Arginine was the most distinctive residue of the binding site on this DUF6301 family protein from Cellulomonadaceae, recurring across its strands and loops.

Target sequence: MTETAHATSDDLRSILTAFSEAGWPVPRAEVVAIAERLGWTVRSDTERGIMFMTGLPYRRARADCLLLEDHLGQLTIGLTDRVDGDDAASREPLRAIERDLVAAAAEVLGEPSGSSAGRPRTYWDLDAGARIAVENTGDRVILAVLGKQVADVERAEARLGVDPDRVVGTDPEPA

Starting minibinder, 66 residues: DDDDDEVEEWFEKFNEALSKSGPAAKALMKLLAKAIKENPELADFFSTLSSQLNRALKVEEFKALQ

Structure prediction before any mutation:
Amino acid sequence: MTETAHATSDDLRSILTAFSEAGWPVPRAEVVAIAERLGWTVRSDTERGIMFMTGLPYRRARADCLLLEDHLGQLTIGLTDRVDGDDAASREPLRAIERDLVAAAAEVLGEPSGSSAGRPRTYWDLDAGARIAVENTGDRVILAVLGKQVADVERAEARLGVDPDRVVGTDPEPA
Amino acid sequence: DDDDDEVEEWFEKFNEALSKSGPAAKALMKLLAKAIKENPELADFFSTLSSQLNRALKVEEFKALQ
């Protein structure tokens, strides 16, 4: 049985420090500069998104950035390799890794601002309105770094009781 | 590395399509759902793109309500 490869606490600390101490809102050029300081390499750089390889020692060591108005909108950083999310024997070790990564993130960011019941997710709201979250997707653990625009939507959905997993365009009424 | 090349190609096509219009973005959502079914070994990548697209669309909805 192969243990699921994942980021160390030190790797996570470096990433969290870089983005929590960033000057928000973070423009494209600064996302790239932060990534370079972390030792990441650019694999693709387009108008709306940037793909990085993090260099961490597991297969899913990729970070994918969505840009909104040329600023960081959402950065999704793989923290583990992928497991079979339908396999119960794989889910429990992944939850254990998630708990360890949440604890490591709390050492850097302090007490979490909250958690989501629908999707295993622990998050920290930054003073500038950005949000950082550790999320278990069912088949891996990711770090989500959200700019204020995206974080505001999440906060608004929570206030209104809207399903955070709602997919735009699946509304039963034609628009 | 072959998976990496395929992932990079999809990423570029996805972001190019996303930059064009909202109707193209909805069509891309359907394409991503199909890609997940057809490429289970890349489902984590396609799910990430789908999540990012959905969040971009929600931001536009939120702006429209302001």
């Amino acid at each position: 049985m192969t243990e699921t490869a994942h980021a160390t606490s030190d790797d996570l600390r470096s990433i969290l420090t870089a983005f929590s101490e960033a000057g928000w809102p973070v423009p494209r050029a600064e996302v790239v500069a932060i990534a370079e300081r972390l030792g990441w390499t650019v694999r693709s750089d387009t108008e709306r998104g940037i793909m990085f390889m993090t260099g961490l020692p597991y297969r899913r060591a990729r970070a994918d950035c969505l840009l909104l108005e040329d600023h960081l909108g959402q950065l999704t950083i793989g923290l583990t390799d992928r497991v079979d999310g339908d396999d119960a024997a794989s889910r429990e070790p992944l939850r254990a890794i998630e708990r360890d990564l949440v604890a490591a993130a709390a050492e850097v960011l302090g007490e979490p601002s909250g958690s989501s019941a629908g999707r295993p997710r622990t998050y920290w709201d930054l003073d500038a309105g950005a949000r950082i979250a550790v999320e278990n997707t069912g088949d891996r653990v990711i770090l989500a770094v959200l700019g204020k625009q995206v974080a505001d939507v999440e906060r608004a959905e929570a206030r209104l009781g809207v399903d955070p997993d709602r997919v735009v365009g699946t509304d039963p009424e034609p628009a | 590395d072959d998976d990496d090349d395929e992932v990079e190609e999809w990423f570029e096509k996805f972001n190019e399509a996303l930059s064009k219009s909202g109707p193209a973005a909805k069509a891309l959502m359907k394409l991503l759902a199909k890609a997940i079914k057809e490429n289970p070994e890349l489902a984590d990548f396609f799910s990430t793109l789908s999540s990012q697209l959905n969040r971009a669309l929600k931001v536009e909805e939120f702006k429209a309500l302001q």

The binder's helix 1 lay against the target from R43 to M51, while helix 3 reached from target R82 across the strands to a helix carrying V150 and V153. Each mutant was made from the best design at that point, the parent, and compared with it. All structures and shifts in binding were computed predictions, untested by experiment.

## Mutant 1: D1S and V7A

With D1S and V7A, the design was expected to be a stronger binder, and it became the parent. Binder position 1 had no lasting contact either way. In helix 1, alanine gave up most of valine's packing against target M51 and R62, while binder D4 switched its salt bridge from target R43 to R62. The smaller residue may have eased the fit, but neither replacement was tested alone.

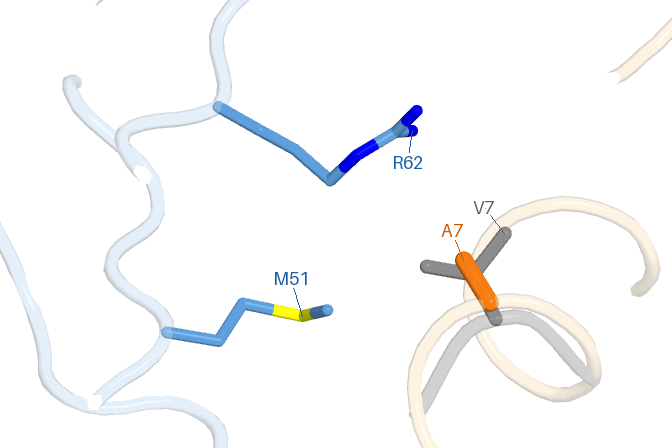
V7A beside target M51 and R62, with the old side chain gray, the new one orange and target residues blue. Only one of the repeated predictions is pictured each time, with dashes for its possible hydrogen bonds; only those that persist from model to model count as bonds in the text.

## Mutant 2: A7E

A7E was expected to make a weaker binder. The glutamate formed a salt bridge with target R62, but binder D4 lost its own, suggesting that the longer side chain merely competed for an arginine already paired.

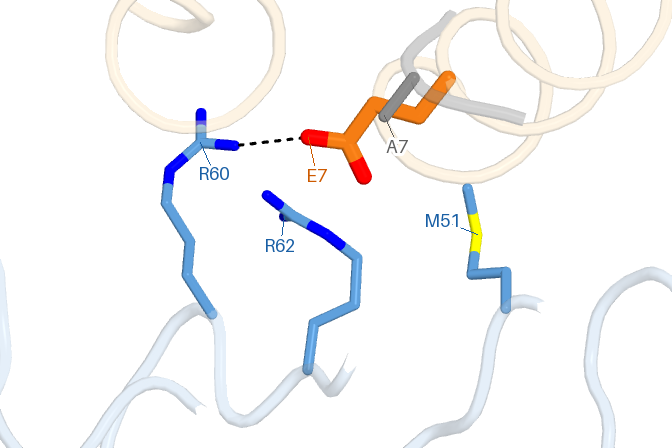
A7E with target M51, R60 and R62.

## Mutant 3: D5K and E61Q

A weaker binder was also expected from D5K with E61Q. Salt bridges to target R43 and R166 disappeared, although the glutamine still hydrogen-bonded to R166. Making the binder more positive probably suited this basic surface poorly.

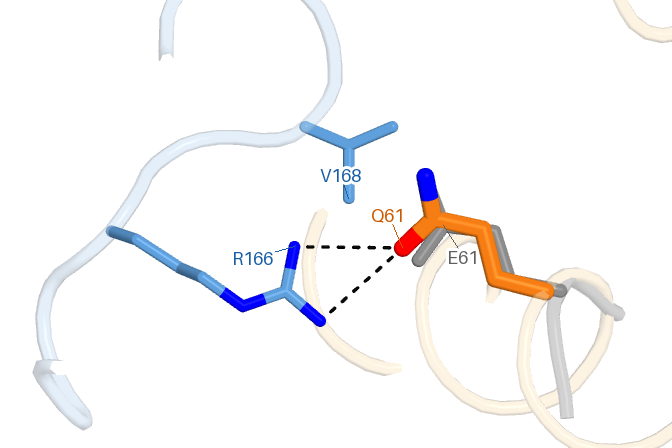
E61Q with target R166 and V168.

## Mutant 4: E41W

E41W left predicted binding about the same and was not retained. This loop residue kept its backbone hydrogen bond to target R60 and added one to R82, neither requiring a particular side chain.

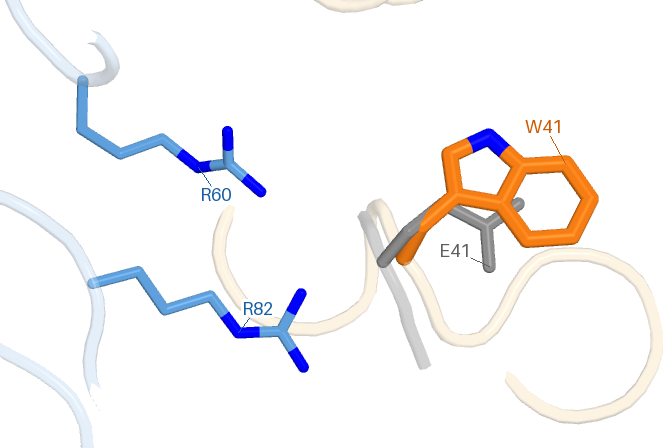
E41W beside target R60 and R82.

## Mutant 5: A43F and F62I

The mutant carrying A43F and F62I was expected to be a weaker binder. Binder position 43 only grazed the target with either residue. In helix 3, F62 had rested against target V153 and A156, whereas isoleucine scarcely reached V153. That lost hydrophobic contact was a plausible cause, though it was not isolated.

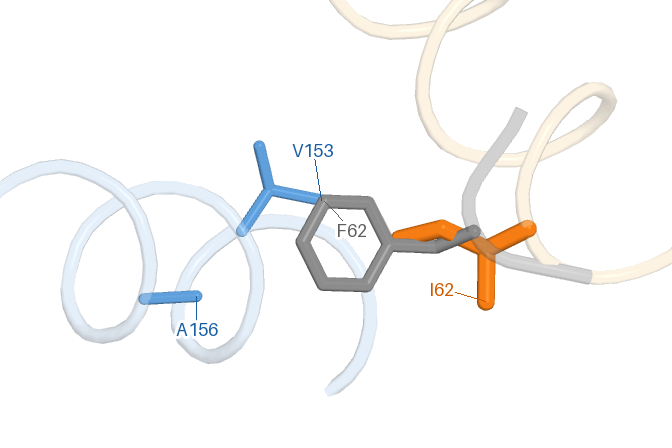
F62I with target V153 and A156.

## Mutant 6: E8W

E8W was expected to give a much weaker binder. Tryptophan lay against target R43 and S44 but could not reproduce the glutamate's salt bridge to R43. Added bulk in helix 1 apparently did not substitute for charge.

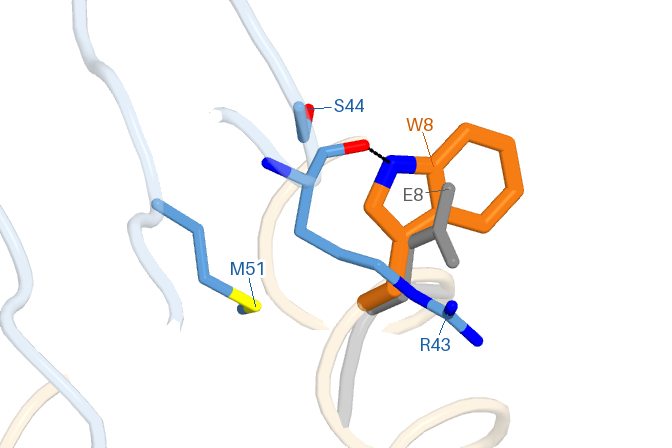
E8W with target R43, S44 and M51.

## Mutant 7: D3L and Q52H

Together, D3L and Q52H were expected to yield a stronger binder, and both were carried forward. The leucine only brushed target R59 and R60. In helix 3, glutamine had touched target L66 and hydrogen-bonded to the D64 backbone; histidine instead lay across target D64, C65, L66 and Q74 and hydrogen-bonded to T76. The ring's broader fit may have helped, although the two replacements were not separated.

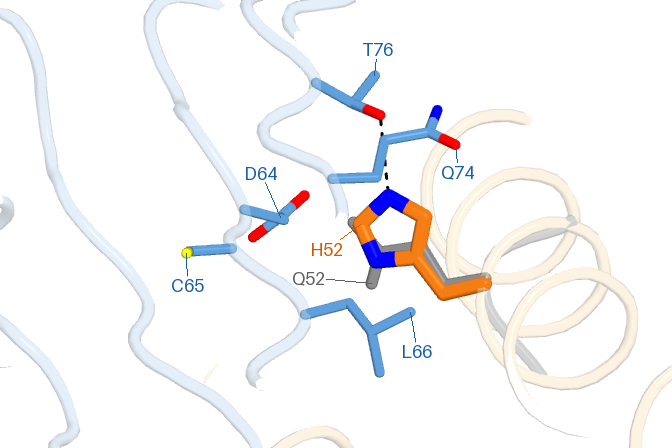
Q52H with target D64, C65, L66, Q74 and T76.

## Mutant 8: N15S

The N15S mutant was expected to be a much stronger binder and became the parent. Asparagine in helix 1 had simply rested against target T46 and R48. Serine hydrogen-bonded to target T46 and the backbone of E47 and R48, although binder E12 lost its hold on target S44. The short hydroxyl side chain seemed better matched to this loop.

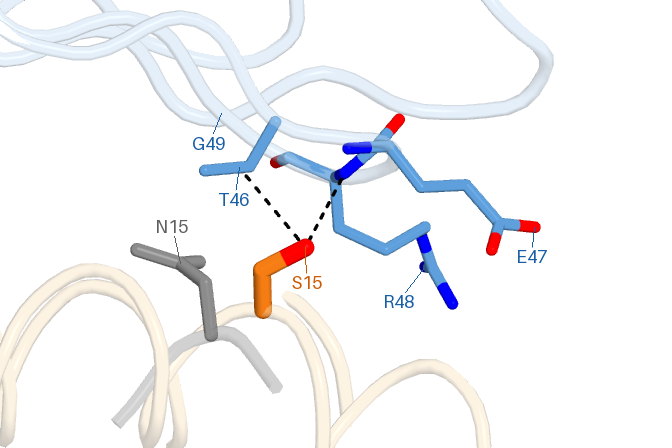
N15S beside target T46, E47, R48 and G49.

## Mutant 9: D44A and N54D

D44A with N54D was expected to bind about as well as the parent, which was kept. Helix 3 lost salt bridges from position 44 to target R60, R82 and R140, and hydrogen bonds from position 54 to the backbone of target R166 and V168. The contacts did not explain why these losses cost so little.

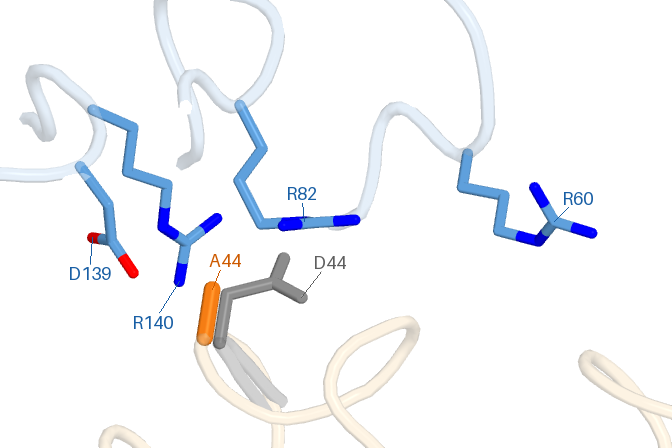
D44A with target R60, R82, D139 and R140.

## Mutant 10: D4Q

No appreciable change in binding was expected from D4Q, and it was not adopted. Glutamine stayed against target R43 but gave up the salt bridge to R62, which therefore appeared dispensable in this parent.

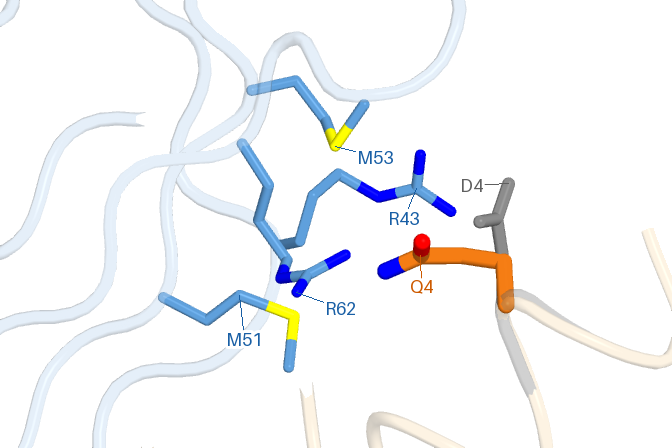
D4Q with target R43, M51, M53 and R62.

## Mutant 11: F14L and K63Q

Combining F14L and K63Q was expected to produce a much weaker binder. Leucine in helix 1 lost the phenylalanine's contact with target L66, and glutamine in helix 3 lost the lysine's salt bridge to target E69. Either loss, or both, could have been responsible.

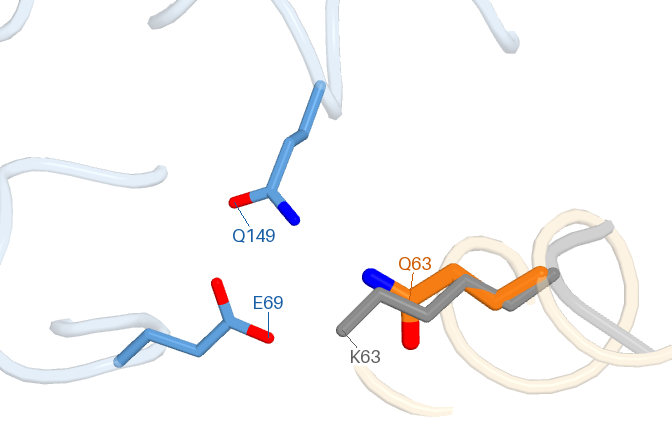
K63Q beside target E69 and Q149.

## Mutant 12: F11Q and L18F

For F11Q with L18F, the expectation was a much weaker binder. Binder F11, in helix 1, had covered target G49, I50, M51 and D64; glutamine reached only S44 and G49. Binder F18 added contact with target L68 but lost a backbone hydrogen bond to R48. Several hydrogen bonds from binder S15 also vanished, so the disturbance probably spread along the helix.

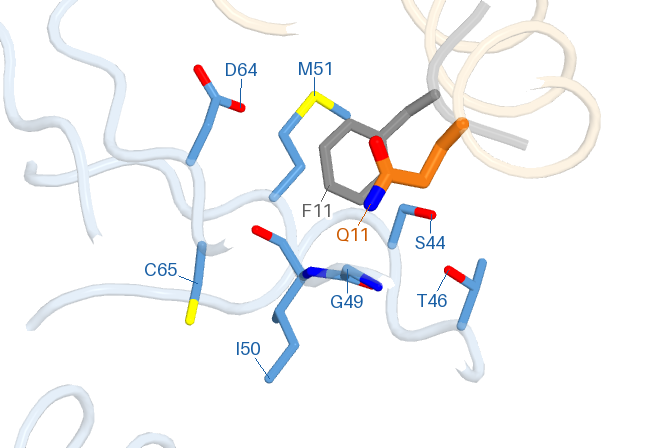
F11Q with nearby target residues, including S44, G49, I50, M51 and D64.

## Mutant 13: F11M and L18E

The F11M and L18E mutant was likewise expected to be a far weaker binder. Methionine kept much of the ring's packing but exchanged target D64 for S44, while glutamate traded a backbone hydrogen bond to target R48 for a salt bridge. These modest shifts did not readily explain so large a penalty.

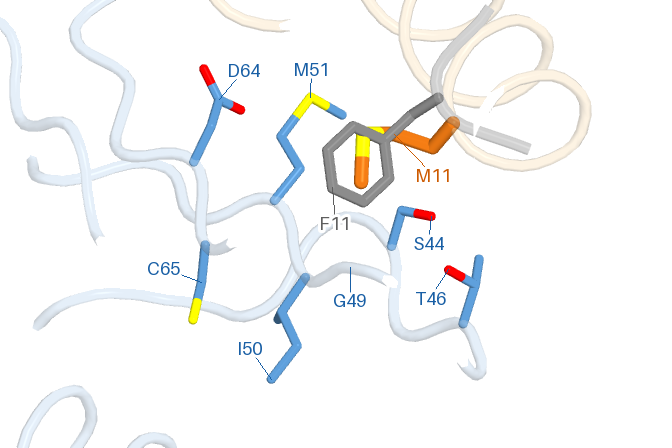
F11M among target residues including S44, G49, I50 and M51.

## Mutant 14: E8Q

E8Q was expected to result in a much weaker binder. Glutamine, similar in size to glutamate, hydrogen-bonded to target R43 but formed no salt bridge. Taken with E8W, this pointed to a need for the negative charge itself.

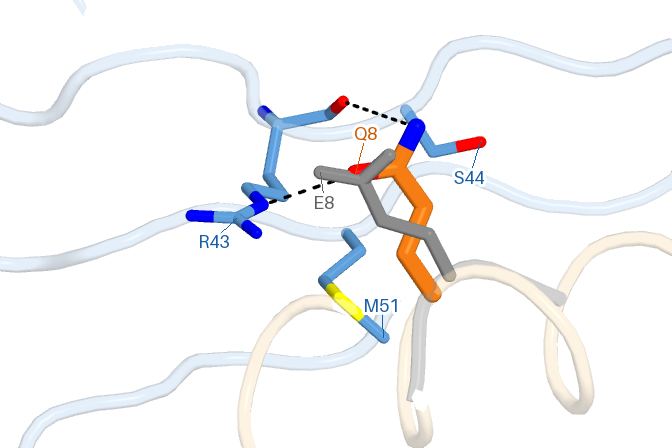
E8Q beside target R43, S44 and M51.

## Mutant 15: F11W and F62I

With F11W and F62I, a far weaker binder was expected. Tryptophan retained the phenylalanine's partners, added target C65 and hydrogen-bonded to the G49 backbone, but binder S15 lost its bond to target E47. Isoleucine again withdrew from target V153 and A156, so the penalty could not be assigned to the larger ring alone.

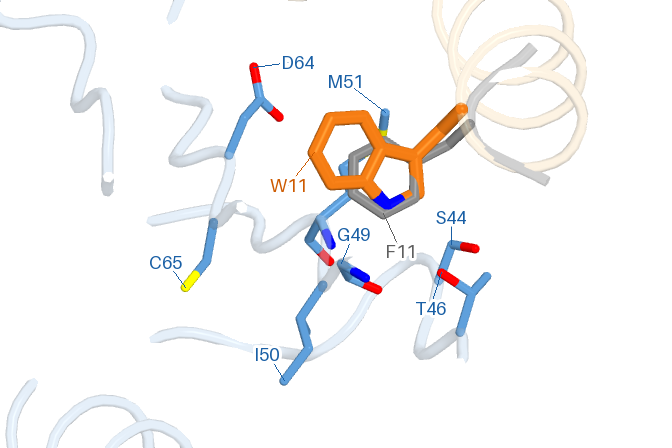
F11W with target residues including G49, I50, M51, D64 and C65.

## Mutant 16: F11L and H52Q

F11L with the reversion H52Q was expected to be a much weaker binder. Leucine only skimmed target S44, T46 and M51, and binder S15 lost contact with T46. Glutamine bonded to the backbone of target D64 and Q74 instead of to T76. Removing either ring may have loosened the fit.

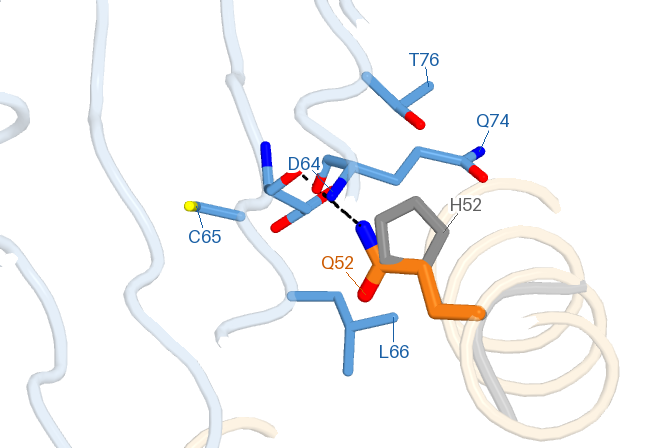
H52Q with target D64, C65, L66, Q74 and T76.

## The final design and the target's preferences

The best design was mutant 8, which carried D1S, D3L, V7A, N15S and Q52H. It was expected to be a much stronger binder than the starting design, and its interface was modelled with confidence.

Final sequence: SDLDDEAEEWFEKFSEALSKSGPAAKALMKLLAKAIKENPELADFFSTLSSHLNRALKVEEFKALQ

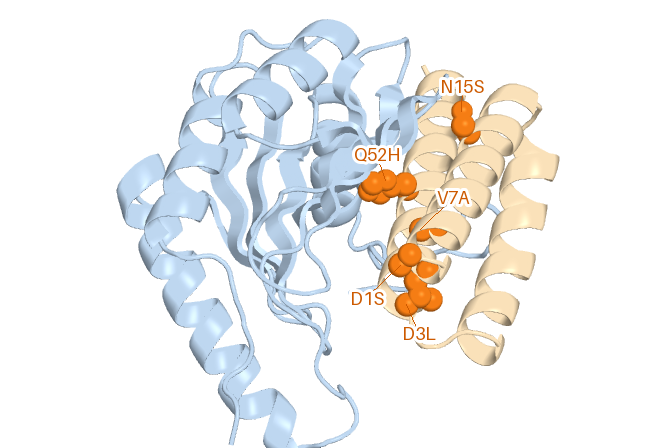
The final complex, with the target pale blue, the binder pale orange and side chains that differ from the start as orange spheres.

The predictions most clearly favored two features of binder helix 1: a negative charge at position 8, facing target R43, and a small hydrogen-bonding serine at 15, facing target T46 to R48. Paired replacements gave less direct support to alanine at binder position 7, phenylalanines at 11, 14 and 62 against target M51, L66 and V153 respectively, histidine at 52 beside target T76, and lysine at 63 opposite target E69.

The predictions disfavored neutralizing binder E8, placing glutamate at 7 and making positions 5 and 61 jointly more positive, as well as every mutant that replaced an interface phenylalanine. The salt bridges of binder D4 and D44 appeared expendable, so this arginine-rich target seemed to reward acidic side chains at particular positions, alongside well-fitted aromatic rings.